# Fitting a minibinder to a Granulosicoccus thioredoxin-like protein

The surface in question, on a thioredoxin-like fold domain-containing protein from Granulosicoccus, is formed mainly by a helix and a neighbouring loop. The helix presents a histidine, leucines and acidic side chains, while the loop adds another histidine, a phenylalanine and a leucine.

Target sequence: MLPELILYFREGCHLCEDMEQLLGELLEPDTFHLTRVDIDEDPVLRERYNVRVPVLSLVRLSQNRGSETGAHLEPIAVRSIADLPSDDEQIVLSEHFLDLEAVREALASYNRKLLAACTSPAE

Starting minibinder, 93 residues: SRLVERMLRIGFYRIVMAQKRKPGGGLSQETLIRLARARDYALQVARERGGDLSPEELLEIFRRAARRESDDPEEVERMVAAMEEVVELALAQ

In silico complex, binder last:
Amino acid sequence: MLPELILYFREGCHLCEDMEQLLGELLEPDTFHLTRVDIDEDPVLRERYNVRVPVLSLVRLSQNRGSETGAHLEPIAVRSIADLPSDDEQIVLSEHFLDLEAVREALASYNRKLLAACTSPAE
Amino acid sequence: SRLVERMLRIGFYRIVMAQKRKPGGGLSQETLIRLARARDYALQVARERGGDLSPEELLEIFRRAARRESDDPEEVERMVAAMEEVVELALAQ
């Protein structure tokens, strides 16, 4: 399962368009999923991100539900605004201007953690 | 044109990253945000004019936009100098 990046954006924001276009042009294709979130669709999102957009985050691997019966790191799937991660379920990689090196390092770290979780003895 | 806009976007990205690497002498993040806003305005004006502006015309529109973002003449000149570099990179493509 590919890492999930979330781009928090606003319509009419050229920096937001820049970040999305640069992600598509400069990152290797098919190495991530991108979810676009329009902050103006939800007052809580607007309050949180109003002057911060664009914000690019990575959805963390989850450790929930596995602590007692089988501890595994699992990707968190984001399907709607109601399913958006809380602050501790995501890591901000860039604000305003894409930092490609930071994004590449975060994706590499994510994939290393995912691989280690899949190959670790559970017991 | 959309090609020119794309080339300016990539050139702008390169200048922003170069500013972050300058020891003690790069543009502040606040100045970079103002620079980006001025670029956005200049691109909007260029699009409204059909997108057939000379580099000099684009830079003049940008200079006016930079003065709208900053009351500090020294900051405005630093913003204009950075954008001149962006345009030069785009033209070398």

The binder covered this surface with two helices. From helix 1, Arg6 and Arg9 formed salt bridges with target Glu25 and Asp18, respectively, and Tyr13 lay among the leucines. Helix 2 ran from target His96 and Phe97 across to His14. All structures and binding effects described here were predicted computationally, not measured at the bench.

## 1. A36K and R39F

Two helix 2 mutations, A36K and R39F, reduced predicted binding relative to the start. Ala36 had grazed target Leu15 and Phe97, and Arg39 had paired with target Asp18. The variant could not be placed reliably. A lysine may fit poorly beside those hydrophobic residues, though either mutation could have been responsible.

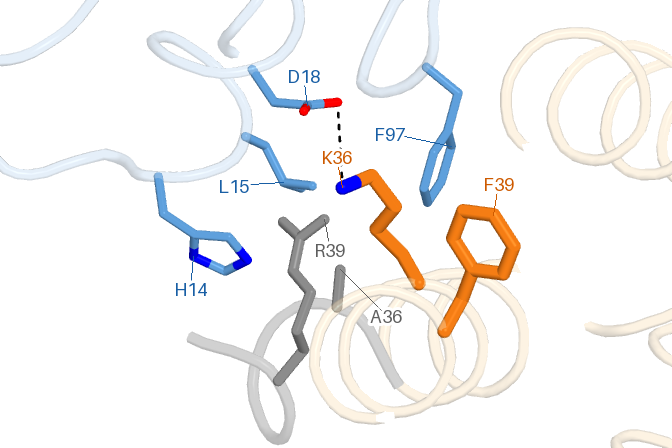
A36K and R39F near target His14, Leu15, Asp18 and Phe97, with old side chains gray, new ones orange and target residues blue. The close-ups each come from a single predicted structure, whose polar contacts are dashed; the description keeps to bonds found in a majority of the models.

## 2. Y13F and M17Q

With Y13F and M17Q in helix 1, computed binding went up. Phe13 kept the tyrosine's contacts with target Leu22, Leu26 and Leu98 and added Leu100. Gln17 brushed target Leu98, as methionine had, and also Asp99 and Leu100. Shedding a hydroxyl plausibly suited this leucine patch, although the mutations were not separated. Both were carried forward.

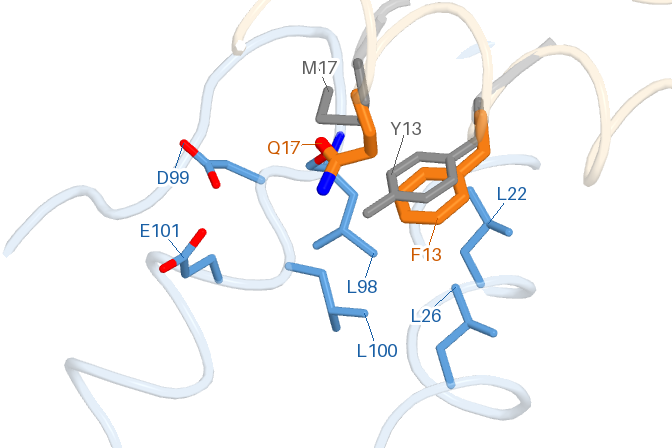
Y13F and M17Q with target Leu22, Leu26 and Leu98 through Glu101.

## 3. F12Y and R39I

Pairing F12Y in helix 1 with R39I in helix 2 brought a large predicted loss. Phe12 had rested against target Phe97, where a hydroxyl might be costly to bury, and isoleucine could not replace the salt bridge to target Asp18. No dependable arrangement emerged to distinguish these explanations.

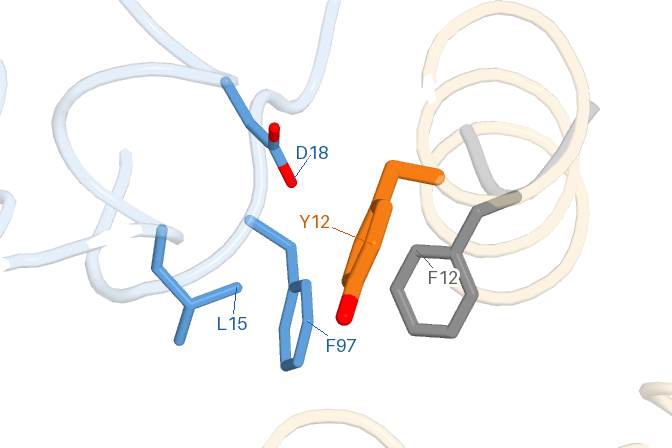
F12Y laid onto the earlier pose, with target Leu15, Asp18 and Phe97.

## 4. R6A

The helix 1 mutation R6A was inferior by the score. Arg6 had lain against target Glu25 and paired with its charge. Alanine offers neither the reach nor the charge, which probably explains why the binder's placement became uncertain.

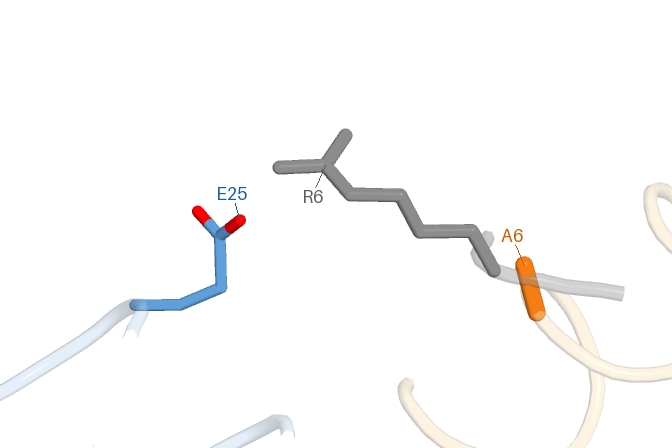
R6A opposite target Glu25.

## 5. L32I and A36G

Computed binding fell sharply with L32I and A36G in helix 2. In the running best, both original residues met target Phe97, and Ala36 also sat against target Leu15. The variant had no settled position. Glycine removes a methyl group and loosens helices, while isoleucine branches closer to the backbone, so either could have spoiled the fit.

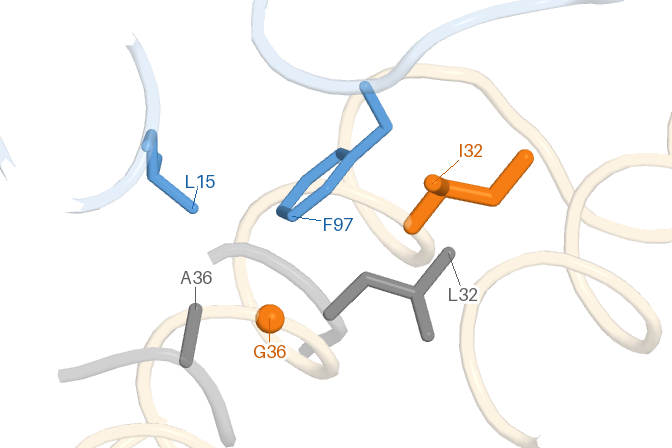
A36G and L32I beside target Leu15 and Phe97.

## 6. I10L, G24E and L43W

Predicted binding improved with I10L in helix 1, G24E in a loop and L43W in helix 2. Leu43 had made no lasting contact, whereas Trp43 reached target His14, suggesting that the broad indole extended the interface. Leu10 added target Leu26 to light contacts with Leu22 and Glu25, and binder position 24 remained uninvolved. No mutation could be credited alone, and all three entered the running best.

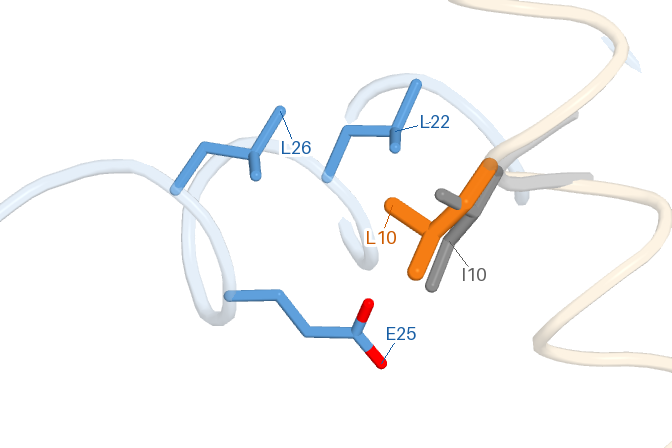
I10L near target Leu22, Glu25 and Leu26.

## 7. V16W and R21H

By the model, V16W and R21H in helix 1 made the design much less likely to bind. Val16 had fitted against target Phe97, while Arg21 had no consistent partner in the running best. Crowding by tryptophan seems the likelier cause, but there was no trustworthy complex to inspect.

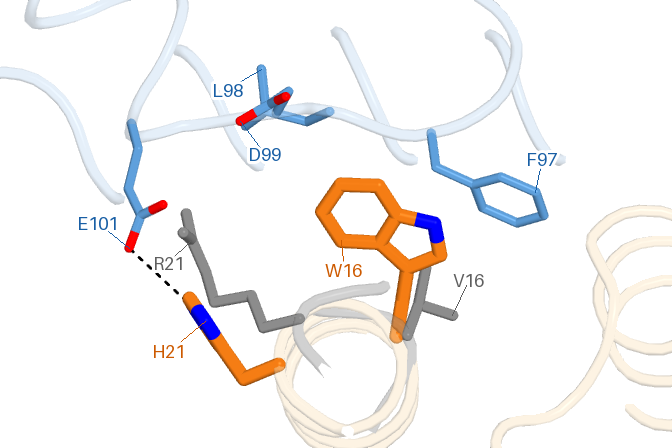
V16W and R21H with target Phe97, Leu98, Asp99 and Glu101.

## 8. I33A

On its own, I33A in helix 2 greatly reduced predicted binding. Ile33 had covered target His96 and Phe97, and with alanine the binder's position was poorly defined. A methyl group was presumably too short to support that loop.

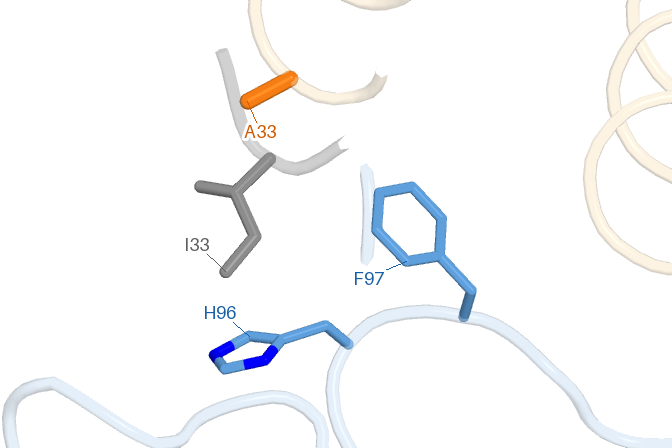
I33A facing target His96 and Phe97.

## 9. I15V

Trimming helix 1 with I15V gave a predicted gain and became part of the running best. Neither isoleucine nor valine engaged the target consistently, so the contacts did not explain the result.

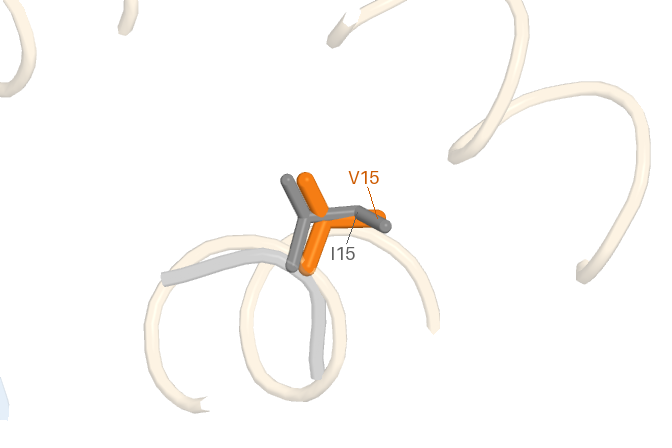
I15V, with no target residue close enough to draw.

## 10. D40N

Computed binding went down with D40N in helix 2. Asn40 lay against target His14 just as aspartate had, but binder Ala36 lost its contact with target Leu15. Since the two side chains are similar in shape, the carboxylate's charge or hydrogen bonding may have helped seat the helix.

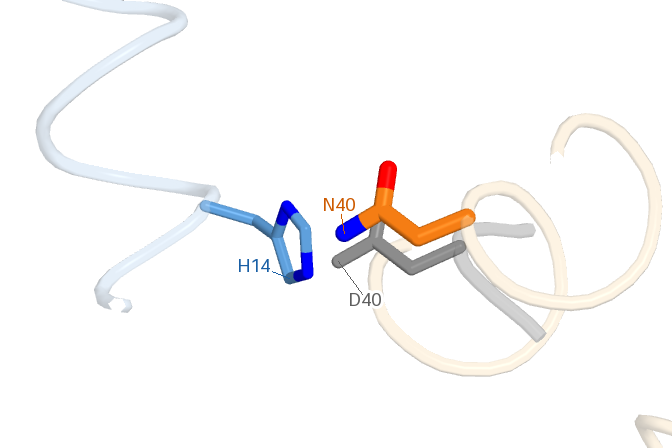
D40N beside target His14.

## 11. K20R and R39Y

K20R in helix 1 and R39Y in helix 2 left predicted binding essentially unchanged. Unlike the lysine, Arg20 met target Phe97 and formed a salt bridge with Asp99. Tyr39 traded the salt bridge to target Asp18 for a hydrogen bond and leaned on His14 and Leu15.

Elsewhere, binder Glu5 and Asp40 gained contacts with target His14, but Glu5 approached the like-charged target Glu17, and binder Arg6, Gln29 and Ile33 lost contacts. These effects may have cancelled, and neither mutation was kept.

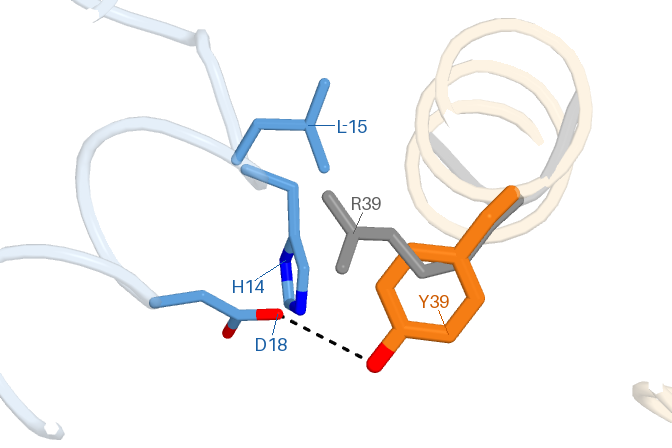
R39Y with target His14, Leu15 and Asp18, the old binder laid onto the new pose.

## 12. I33A

Repeated with Val15 in place, I33A was inferior to the running best by the score. Ala33 lost target His96 and only skimmed Phe97. A new hydrogen bond from binder Asp40 to target His14 apparently did not repay the missing packing.

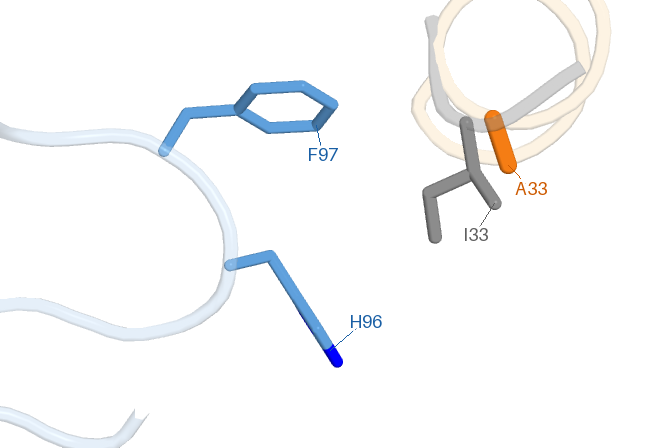
I33A next to target His96 and Phe97.

## 13. L35M and R39Y

The design with L35M and R39Y, both in helix 2, was superior by the score and became the running best. Position 35 had no regular target partner before or after. Tyr39 gave up the salt bridge for glancing contacts with target His14, Leu15 and Asp18.

Binder Glu5 settled against target His14, close to the acidic Glu17 and Asp18, while binder Arg6, Gln29 and Ile33 lost contacts. These shifts offered no clear explanation for the gain.

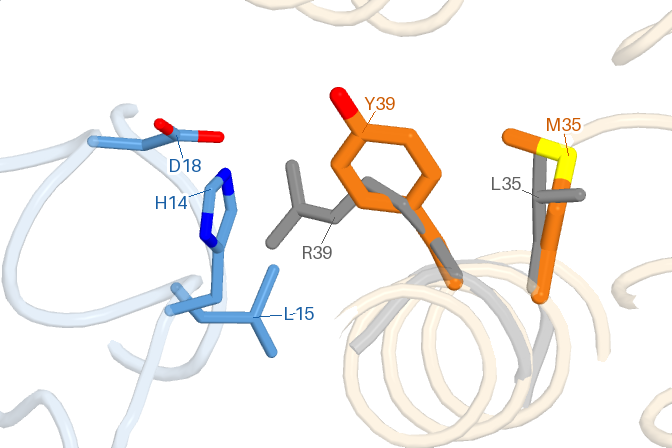
R39Y and L35M with target His14, Leu15 and Asp18, the old binder laid onto the new pose.

## 14. R9I and D40P

A large predicted loss followed R9I and D40P. From helix 1, Arg9 had stretched across target Asp18, Gln21 and Leu22, pairing with the aspartate. Binder Asp40 had hydrogen-bonded to the backbone of target His14 and Leu15. Neither replacement can supply those side-chain bonds, and proline may also have distorted helix 2. No convincing complex was predicted.

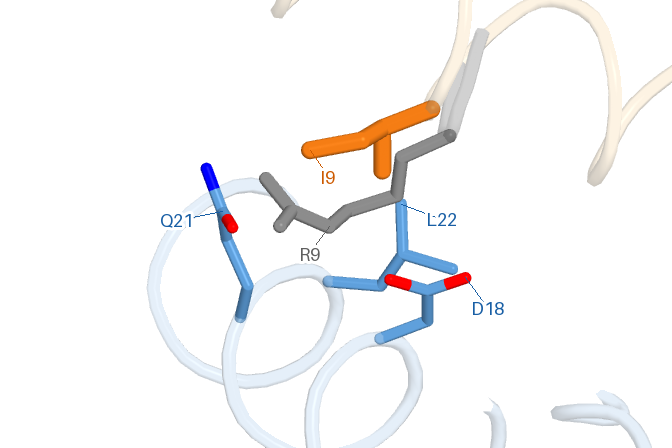
R9I opposite target Asp18, Gln21 and Leu22.

## 15. V16T and A36R

V16T in helix 1 and A36R in helix 2 sent computed binding steeply down. Thr16 still met target Phe97, whereas Arg36 left it, kept target Leu15 and paired with Asp18. Binder Arg9, Phe12 and Gln29 gained contacts, and Glu5 withdrew from target His14 and the nearby acids. Placing polar groups at two hydrophobic sites may have cost more than the new salt bridges returned.

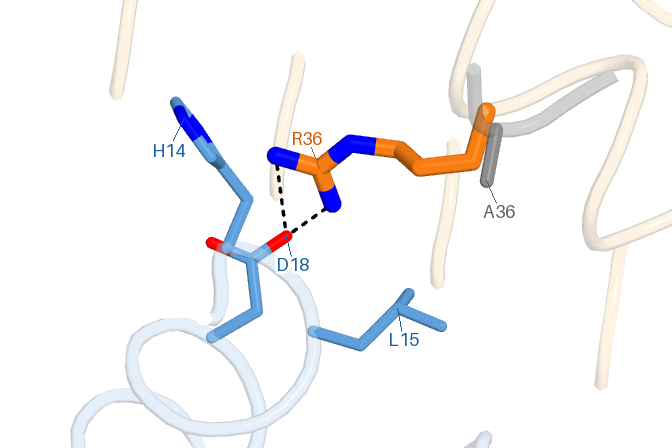
A36R with target His14, Leu15 and Asp18, the old binder laid onto the new pose.

## 16. L10I and L32M

Predicted binding was reduced by L10I in helix 1 together with L32M in helix 2. Ile10 still brushed target Glu25 but no longer Leu22. Met32 preserved the contact with target Phe97, and binder Tyr39 settled onto target Leu15. Such small differences left the cause unclear.

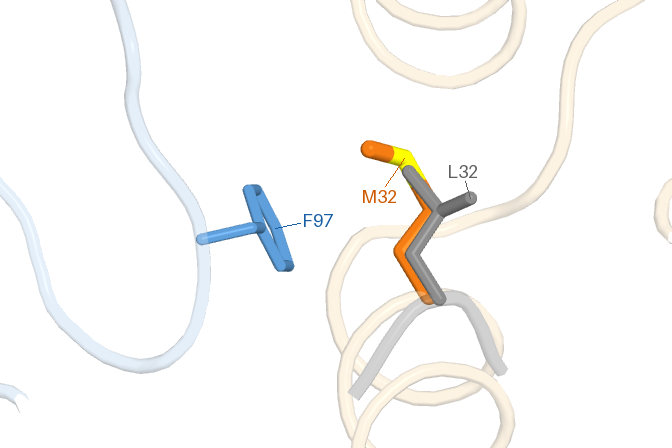
L32M against target Phe97.

## 17. E5H, R9Y and I33M

With E5H and R9Y in helix 1 and I33M in helix 2, the design was far less likely to bind, by the model. His5 removed a negative charge near target Glu17 and Asp18, but Tyr9 sacrificed the salt bridge to target Asp18, and Met33 reshaped the side chain that had met target His96. Losing arginine was a plausible cause, though the binder's placement was too uncertain to tell.

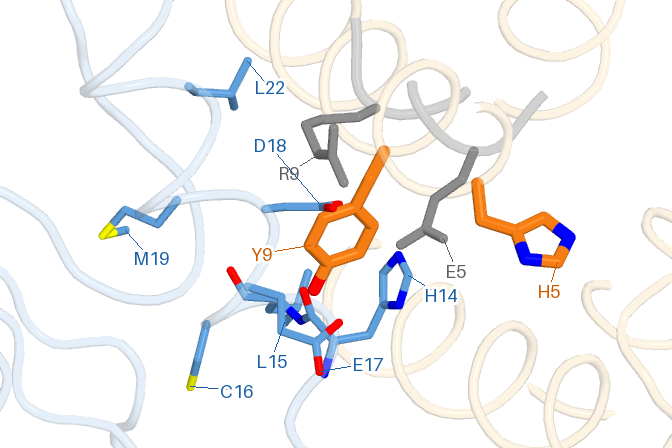
R9Y and E5H laid onto the earlier pose, with target His14 through Met19 and Leu22.

## 18. R9E and W43F

R9E in helix 1 with W43F in helix 2 proved far inferior by the score. Glu9 put an acid where arginine had paired with target Asp18, inviting repulsion. Phe43 lacked the indole nitrogen with which Trp43 could hydrogen-bond to target His14 while resting on it. Both may have contributed, and no reliable binding mode emerged.

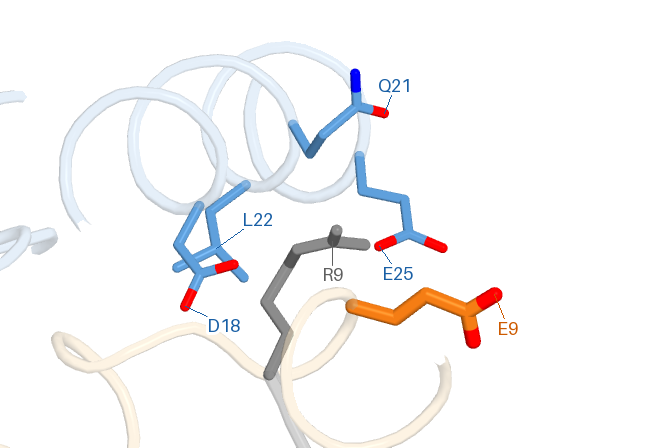
R9E laid onto the earlier pose, with target Asp18, Gln21, Leu22 and Glu25.

## 19. Q19E and I33A

Combining Q19E in helix 1 with I33A in helix 2 produced a large predicted loss. Position 19 stayed out of the interface, while Ala33 lost target His96 and binder Ala36 came away from target Leu15. Binder Glu5 also moved off target Asp18. The result matched the earlier I33A designs, although Glu19 may have contributed.

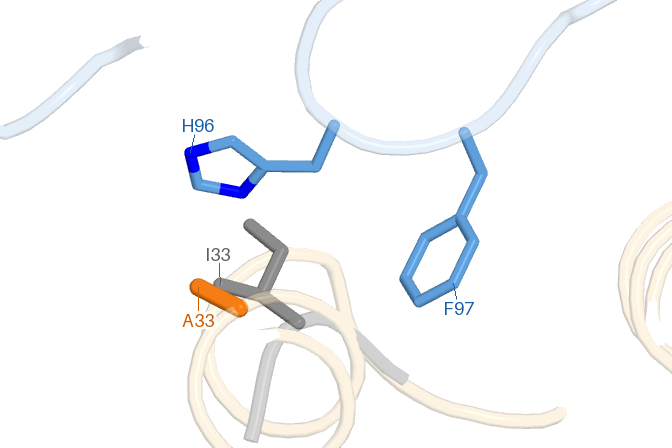
I33A with target His96 and Phe97.

## What this target wants from a binder

Design 13 was the overall best, with predicted binding far above the start and a confidently modelled interface. It carried I10L, Y13F, I15V, M17Q, G24E, L35M, R39Y and L43W.

Final sequence: SRLVERMLRLGFFRVVQAQKRKPEGGLSQETLIRMARAYDYAWQVARERGGDLSPEELLEIFRRAARRESDDPEEVERMVAAMEEVVELALAQ

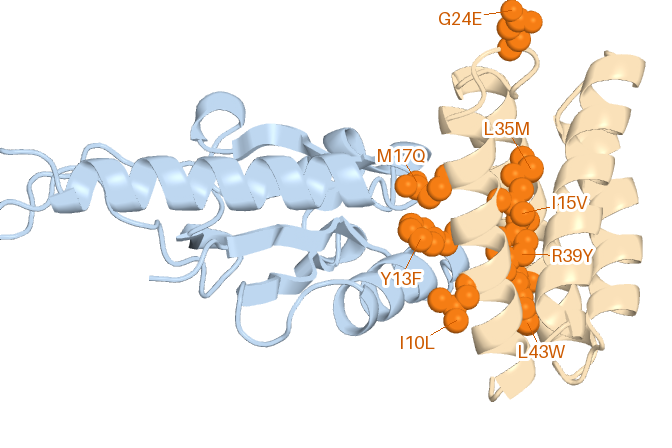
The final complex, with the target pale blue, the binder pale orange and side chains that differ from the start as orange spheres.

The predictions favored a closely fitted hydrophobic centre. Binder Phe13 occupied the target's leucine patch, and binder Val16, Leu32 and the small Ala36 surrounded target Phe97. Ile33 supplied bulk against target His96, and every design with alanine there lost ground.

Around that centre, they favored positive charges facing the target's acids: binder Arg6 with Glu25, Arg9 with Asp18, Lys20 with Asp99 and Arg47 with Glu17. Of these, only Arg6 was mutated alone. Near target His14, the preferred residues were an aspartate at binder position 40, bonding to the backbone, and a tryptophan at 43, offering both packing and a hydrogen bond. The salt bridge from position 39 was dispensable, at least with tyrosine in its place.

The predictions argued against shortening binder Arg6 or Ile33 and against neutralizing Asp40. Replacing Arg9, Val16, Leu32 or Ala36 was also disfavored, though always alongside other mutations. Extra contacts did not guarantee a predicted gain, and I15V showed that one could come from outside the interface.